# Substitutions in a nanobody against bacterial phosphoglycerate mutase

The starting design was a nanobody modelled against a highly charged patch of helix, strand and loops on bacterial phosphoglycerate mutase. All structures and binding effects here were computed, not measured in a laboratory.

Target sequence: MEQIILARHCQTDLLASGDSSTRRNDSPLSELGLKQAAQVSKFVNKFEYDAVFSSLFIRTIKTAEIINENKKPQFANINLSEYFAGDDGKGRESTTMGIARTMSFIYPMFDLYKSIVIVGHNAINSTILRSFLNMEFEEAEGYFKSVGQVLVLRRDWQKGDKVWHIEDKFTPDQE

Starting nanobody: EVQLVESGGGVVQPGGSLRLSCVASRIDFSKHFMAWYRQTPGNQRDWLATIQTSGKALYADSVKGRFTVSRDNAKNTVYLQMNSLRPEDTALYYCRDLRYSYWGQGTLVTVSS

Predicted complex (target, then binder):
Amino acid sequence: MEQIILARHCQTDLLASGDSSTRRNDSPLSELGLKQAAQVSKFVNKFEYDAVFSSLFIRTIKTAEIINENKKPQFANINLSEYFAGDDGKGRESTTMGIARTMSFIYPMFDLYKSIVIVGHNAINSTILRSFLNMEFEEAEGYFKSVGQVLVLRRDWQKGDKVWHIEDKFTPDQE
Amino acid sequence: EVQLVESGGGVVQPGGSLRLSCVASRIDFSKHFMAWYRQTPGNQRDWLATIQTSGKALYADSVKGRFTVSRDNAKNTVYLQMNSLRPEDTALYYCRDLRYSYWGQGTLVTVSS
């Protein structure tokens, strides 16, 4: 695998309303979210990709569907879902658990695809980014603070370079 | 080894036109996205246009309406038609295979009076 395109879902009706329950509750993309997803799709489709993956949330599935203009294989997977916060701090998912489930999903894809798109969430995308680029959590989280943010990761594996780098990035209109 | 060879660069006056070509060898050209980039000294390569395998073209806002990317799969060639050229279009122009990130050597375009 030589490319991972990592995107945060676009704005939802809950986010637009200012509802703080968005981590547990899912909602459709807002009208702005659909416009953002079209901008994200234009950016992503300047690159070649073999498959599109999302979490199980409608907000990531719909964003992935809009991105997938070339009708590549598309899958939703629980291992790309946002961190579980738990009730009253009980059952809160650790960073180690987030790394384990995302890497258990992504590493098998290395033998199947040369380039994938992942549509996820702020904190889980930051975990994925840190697993490839070895950066601090606060820096990694900065790349996905706004909805619809996209990061393109590449390495030149055929040239013997096994080191991932940031090739490009994009932020859609927030208003 | 994959080879991408750009040509068609040169010196042109503002408002002029040039057509760049990039001939690809040793790739399955008809199944790869191809792109054009440009680079000025001391800067990163800037994306200009992508031509998908379907023939769909995408453009950077800075060149939309002035530049046209196209492909001829029979000749393993991607083209960049550049119209209404401006001094800020002066750069080294690269084609790129987006499947495996191969680059050409570049062709120089100079826009000056």

With each chain numbered sequentially, the nanobody's Phe33 in CDR1 lay against target Phe47 and Glu48, while its Trp47 and Thr50 met target Lys46. In CDR3, binder Arg99 formed salt bridges with target Glu48 and Asp50. Binder Arg96 paired with target Glu167 but also sat near the like charge of target Arg154.

## Candidate 1: His32→Asp

For His32→Asp, predicted binding to the target was much lower. This CDR1 histidine had only grazed target Glu48, and the variant could not be placed reliably. Repulsion between the new carboxylate and Glu48 was a plausible cause.

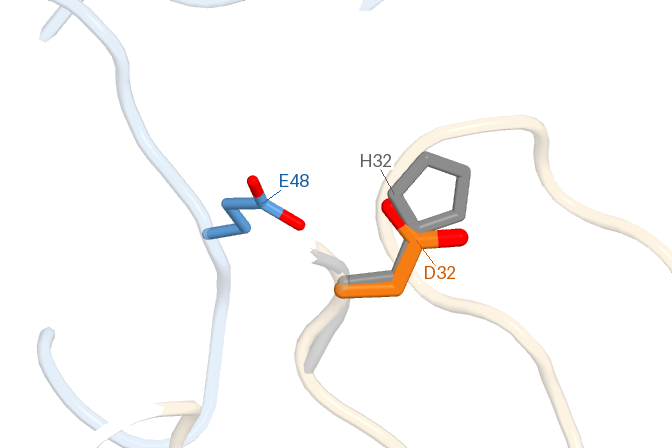
His32→Asp laid onto the earlier pose, with the old side chain gray, the new one orange and target Glu48 blue. Dashes in these pictures mark polar contacts in a single prediction; a bond that most other predictions lack is treated as absent in the text.

## Candidate 2: Leu58→Asp and Tyr102→Met

The affinity prediction for Leu58→Asp with Tyr102→Met was a steep decline from the starting design. In CDR2, Leu58 had rested on target Lys42. In CDR3, Tyr102 had hydrogen-bonded to target Gln158 and leaned on Lys159. No dependable binding mode remained, and lost packing at either site could have been responsible.

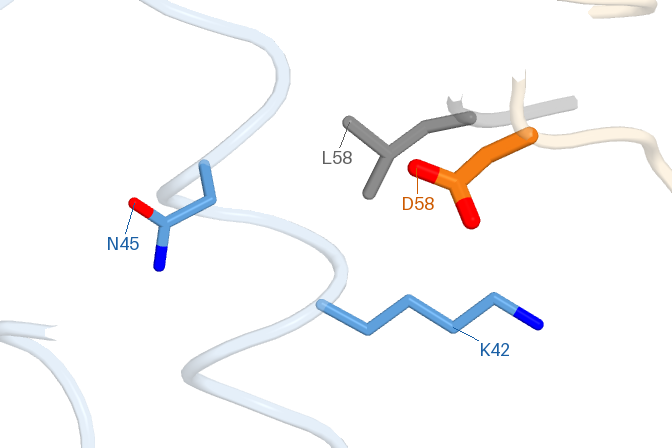
Leu58→Asp beside target Lys42 and Asn45.

## Candidate 3: Lys56→Arg

The expected effect of Lys56→Arg on affinity was beneficial. This CDR2 position formed a salt bridge with target Glu69 both before and after. Arginine's broad guanidinium group may have met the carboxylate with better geometry. The candidate became the working design.

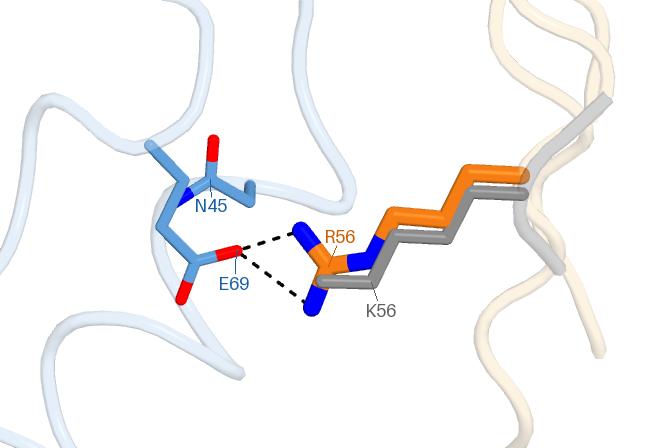
Lys56→Arg with target Asn45 and Glu69.

## Candidate 4: Lys31→Asn and Arg99→Val

Honestly, the mutant with Lys31→Asn and Arg99→Val looked like a long step backward in the predictions. Lys31 in CDR1 had hardly reached target Glu48, whereas Arg99 had bridged to Glu48 and Asp50 and lain against Lys114. Short, neutral valine cannot form those bridges, a likely reason the placement became uncertain, though neither substitution was tested alone.

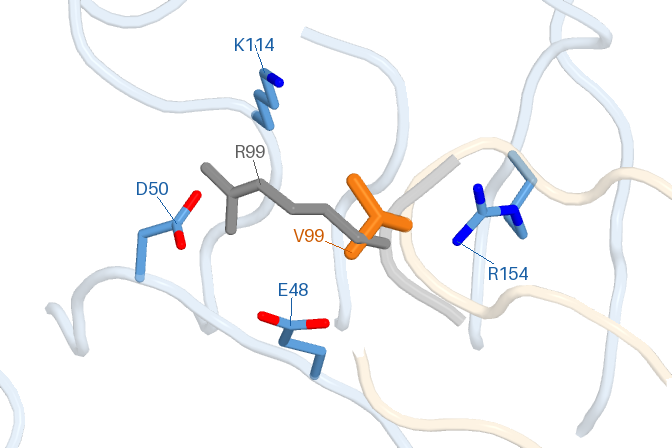
Arg99→Val among target Glu48, Asp50, Lys114 and Arg154.

## Candidate 5: Gln52→Asn and Tyr100→Glu

The computed outcome of Gln52→Asn with Tyr100→Glu was a large loss of binding. Gln52 in CDR2 had hydrogen-bonded to the backbone of target Asn45, and Tyr100 in CDR3 had rested against target Lys114. No convincing complex emerged. The shorter amide may have fallen out of reach, and glutamate may have substituted poorly for an aromatic ring despite the nearby lysine.

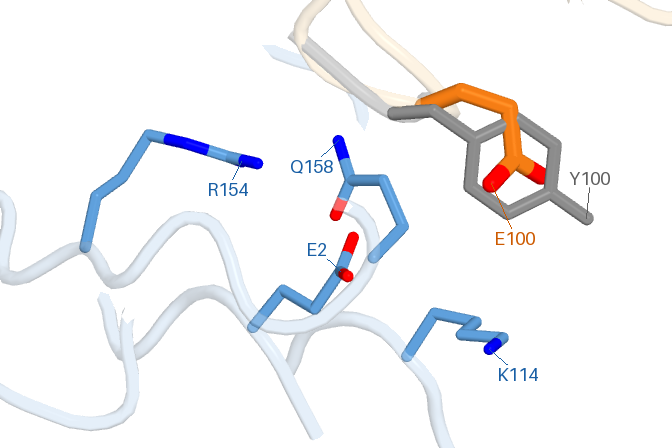
Tyr100→Glu overlaid on the earlier pose, near target Lys114, Arg154 and Gln158.

## Candidate 6: Arg99→Phe and Tyr100→Ala

For Arg99→Phe with Tyr100→Ala, modelled binding was far lower, and the pose was unresolved. Phenylalanine offered bulk but no charge for target Glu48 and Asp50, while alanine removed the ring beside target Lys114. Either loss could have mattered.

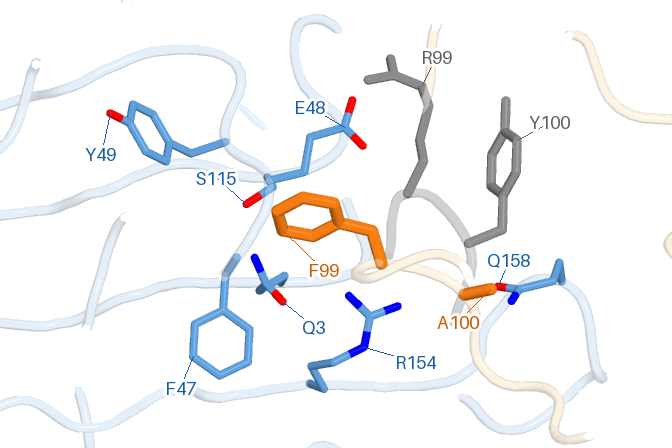
Arg99→Phe and Tyr100→Ala on the earlier pose, near target Phe47, Glu48 and Gln158.

## Candidate 7: Leu98→Phe and Arg99→Ser

Predicted affinity for Leu98→Phe with Arg99→Ser declined sharply from the working design. Leu98 in CDR3 had only brushed target Lys46, Glu48 and Arg154. The variant found no reliable position, suggesting that a larger neighbor did not make up for the arginine's salt bridges, or added crowding of its own.

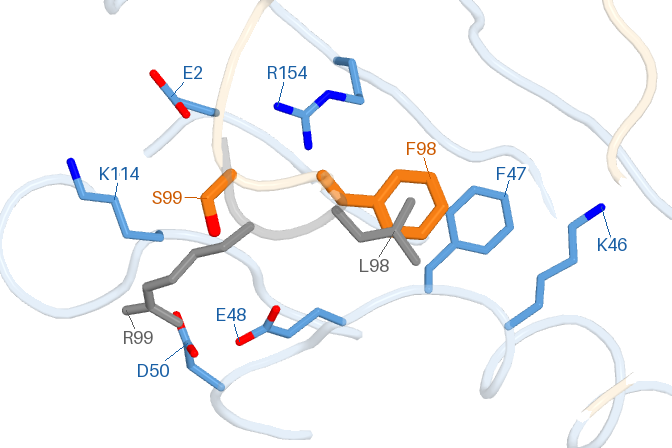
Leu98→Phe and Arg99→Ser on the earlier pose, with target Lys46, Glu48, Asp50 and Lys114.

## Candidate 8: Leu58→Asp and Tyr100→Thr

The computed effect of Leu58→Asp with Tyr100→Thr on affinity was strongly detrimental. The leucine had lain against Lys42 and Asn45 on the target helix, and the tyrosine against target Lys114. Both replacements were smaller and more polar, so lost nonpolar surface may explain why no clear pose emerged.

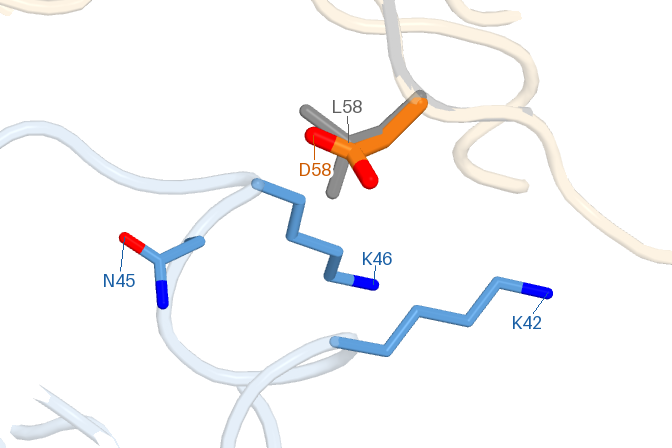
Leu58→Asp superimposed on the earlier pose, by target Lys42, Asn45 and Lys46.

## Candidate 9: Ser101→Asn and Tyr102→Trp

The mutant with Ser101→Asn and Tyr102→Trp looked like an improvement in predicted binding. In CDR3, Ser101 had skimmed target Arg154, Asp156 and Lys159, and the longer asparagine settled against Arg154. Tyr102 had contacted target Gln158 and Lys159, but tryptophan held no consistent contact. This hinted at Asn101 as the contributor without isolating it. Both entered the working design.

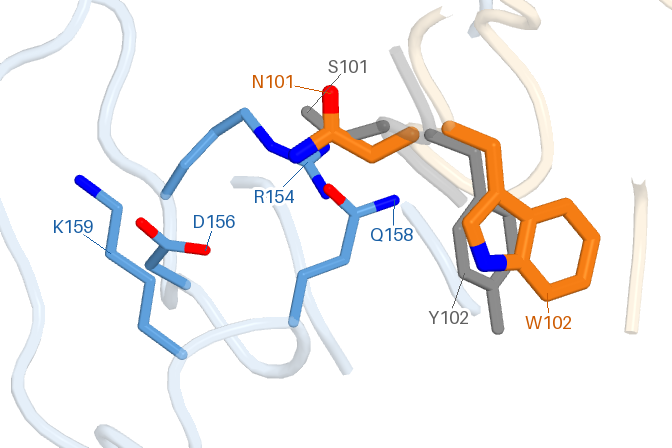
Ser101→Asn and Tyr102→Trp with target Arg154, Asp156, Gln158 and Lys159.

## Candidate 10: Arg56→Gln

The predicted outcome of Arg56→Gln was a loss of binding. The salt bridge to target Glu69 gave way to a glancing contact. Since lysine had also formed the bridge, positive charge seemed to matter here, and Arg56 stayed.

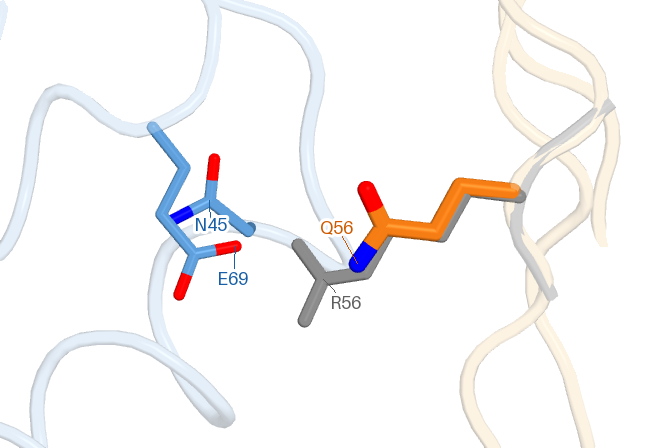
Arg56→Gln near target Asn45 and Glu69.

## Candidate 11: Phe29→Ile and Ala57→Ile

For Phe29→Ile in CDR1 with Ala57→Ile in CDR2, computed binding was higher. Neither position engaged the target consistently before or after, so the contacts did not explain the gain. Both isoleucines were carried forward.

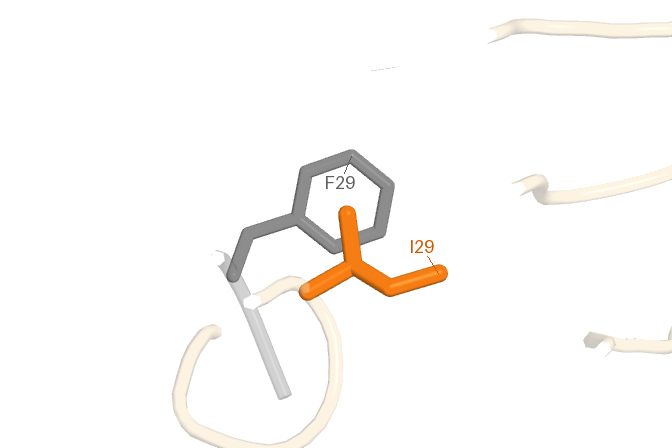
Phe29→Ile, with no target residue close enough to draw.

## Candidate 12: Phe33→Leu

The affinity prediction for Phe33→Leu was a severe decline from the working design. Phe33 had nestled against target Phe47 and Glu48, with a backbone hydrogen bond to Glu48. Leucine was also hydrophobic but gave no trustworthy pose, implying that the ring's size or flat shape mattered.

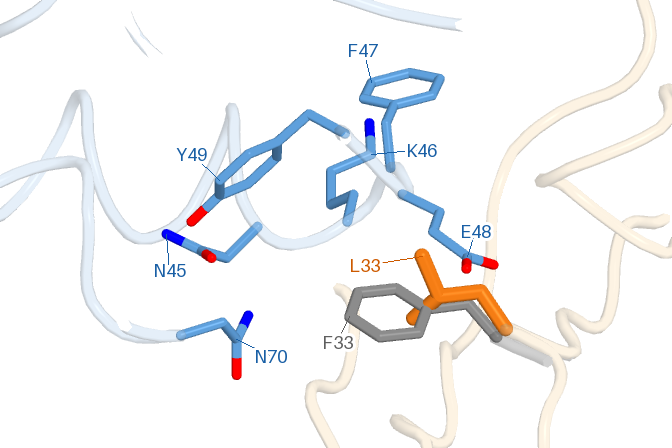
Phe33→Leu laid onto the earlier pose, facing target Lys46, Phe47 and Glu48.

## Candidate 13: Leu58→Ala and Leu98→Gly

The expected effect of Leu58→Ala with Leu98→Gly on affinity was very detrimental, and the placement was uncertain. Binder Leu58 had rested on target Asn45, while Leu98 had lightly touched target Lys46, Phe47 and Glu48. Alanine may have sacrificed packing, and glycine may have loosened CDR3.

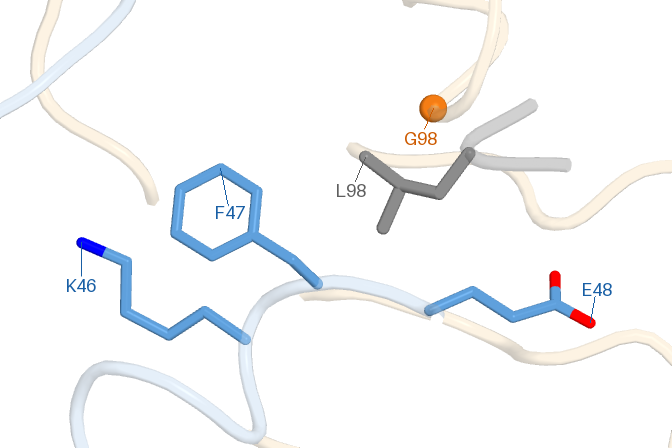
Leu98→Gly beside target Lys46, Phe47 and Glu48.

## Candidate 14: Arg99→His and Trp102→Glu

Honestly, the mutant with Arg99→His and Trp102→Glu looked like a step backward in modelled binding. His99 stayed against target Glu48, hydrogen-bonded to it and made a backbone hydrogen bond with Lys114, but the arginine's salt bridges were gone. Glu102 formed a salt bridge with target Lys159, where Trp102 had by now been resting. Binder Tyr100 also lost its contact with target Lys114. The new polar contacts apparently did not repay these losses.

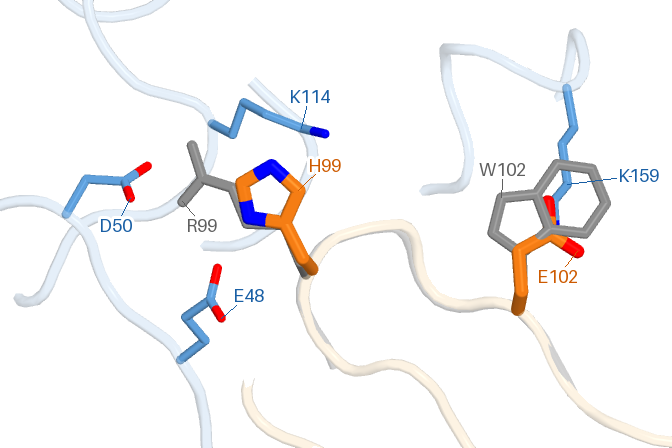
Arg99→His and Trp102→Glu with target Glu48, Asp50, Lys114 and Lys159.

## Candidate 15: Arg99→Gln and Tyr100→Ser

The predicted outcome of Arg99→Gln with Tyr100→Ser was a major loss of binding, with no settled pose. Glutamine lacked the charge to pair with target Glu48 and Asp50, and serine was probably too small to replace the ring against target Lys114.

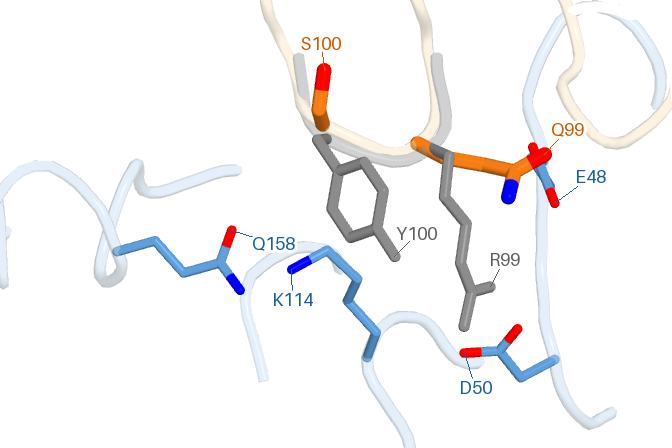
Arg99→Gln and Tyr100→Ser on the earlier pose, with target Glu48, Asp50, Lys114 and Gln158.

## Candidate 16: Phe33→Ser and Arg99→Gly

For Phe33→Ser with Arg99→Gly, expected binding was much lower. Both original side chains had pressed against target Glu48, with the ring also meeting Phe47 and the arginine Asp50. Removing them probably left little grip on that loop, and no reliable complex was found.

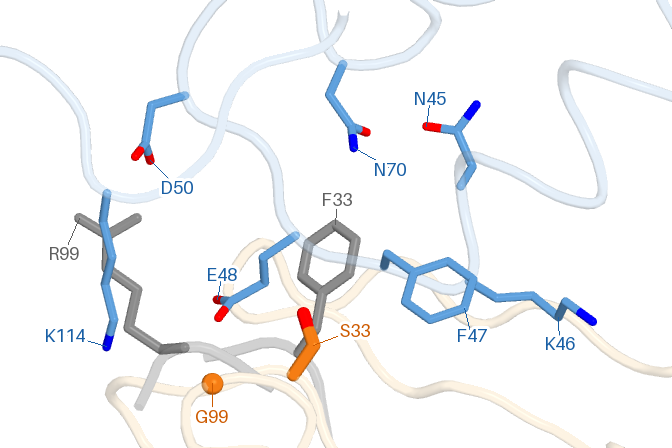
Phe33→Ser and Arg99→Gly around target Phe47, Glu48, Asp50 and Lys114.

## Candidate 17: Leu98→Arg and Trp102→Asp

Computed affinity for Leu98→Arg with Trp102→Asp fell far below the working design. Arg98 lay against target Phe47, which leucine had only grazed, and Asp102 traded packing against target Lys159 for a salt bridge. However, binder Asn101 lost its hydrogen bond to target Asp156 and its backbone hydrogen bond to Lys159. Disturbing CDR3 may have outweighed the new contacts.

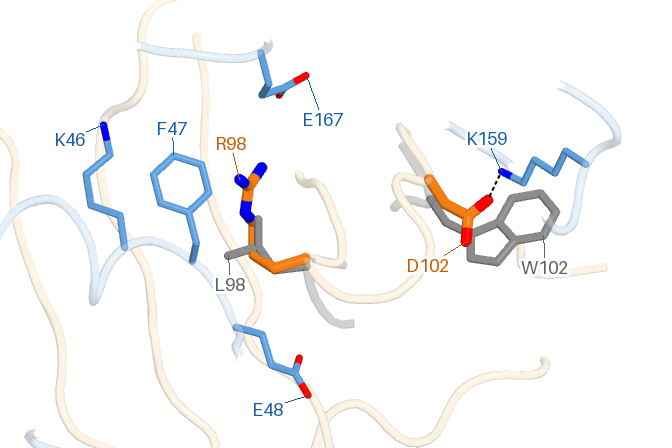
Leu98→Arg and Trp102→Asp near target Phe47, Glu48, Lys159 and Glu167.

## The final design

Candidate 11 was the best overall, with predicted binding far better than the start. It carried Phe29→Ile, Lys56→Arg, Ala57→Ile, Ser101→Asn and Tyr102→Trp, and its interface was modelled with confidence.

Final nanobody: EVQLVESGGGVVQPGGSLRLSCVASRIDISKHFMAWYRQTPGNQRDWLATIQTSGRILYADSVKGRFTVSRDNAKNTVYLQMNSLRPEDTALYYCRDLRYNWWGQGTLVTVSS

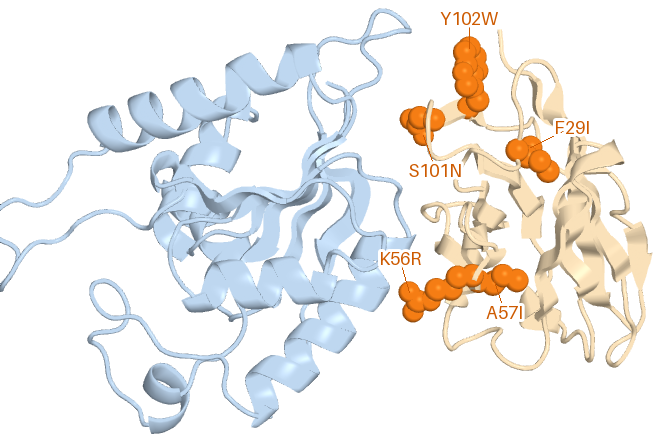
The final complex, with the target pale blue, the binder pale orange and side chains that differ from the start as orange spheres.

## What the predictions favored

At the target's Phe47–Asp50 loop, the predictions favored an aromatic ring at binder position 33 and arginine at 99. Every candidate lacking Arg99 fared worse, although each carried another substitution. Opposite target Glu69, binder position 56 did best with arginine, ahead of both lysine and glutamine.

Along the target helix, the best design kept its Trp47 and Thr50 against Lys46, though neither was varied, and its Gln52 and Leu58 at Asn45. In CDR3, paired substitutions pointed toward leucine at 98, tyrosine at 100 against target Lys114, asparagine at 101 for target Arg154, Asp156 and Lys159, and tryptophan at 102 beside Lys159. The isoleucines at 29 and 57 were favored together, for no evident reason in the contacts.

The predictions argued against aspartate at binder position 32 and against shrinking the side chains that packed against the target. Nearby target lysines were also a poor reason to add acids: every candidate with one at binder position 58, 100 or 102 lost ground, even when a salt bridge formed.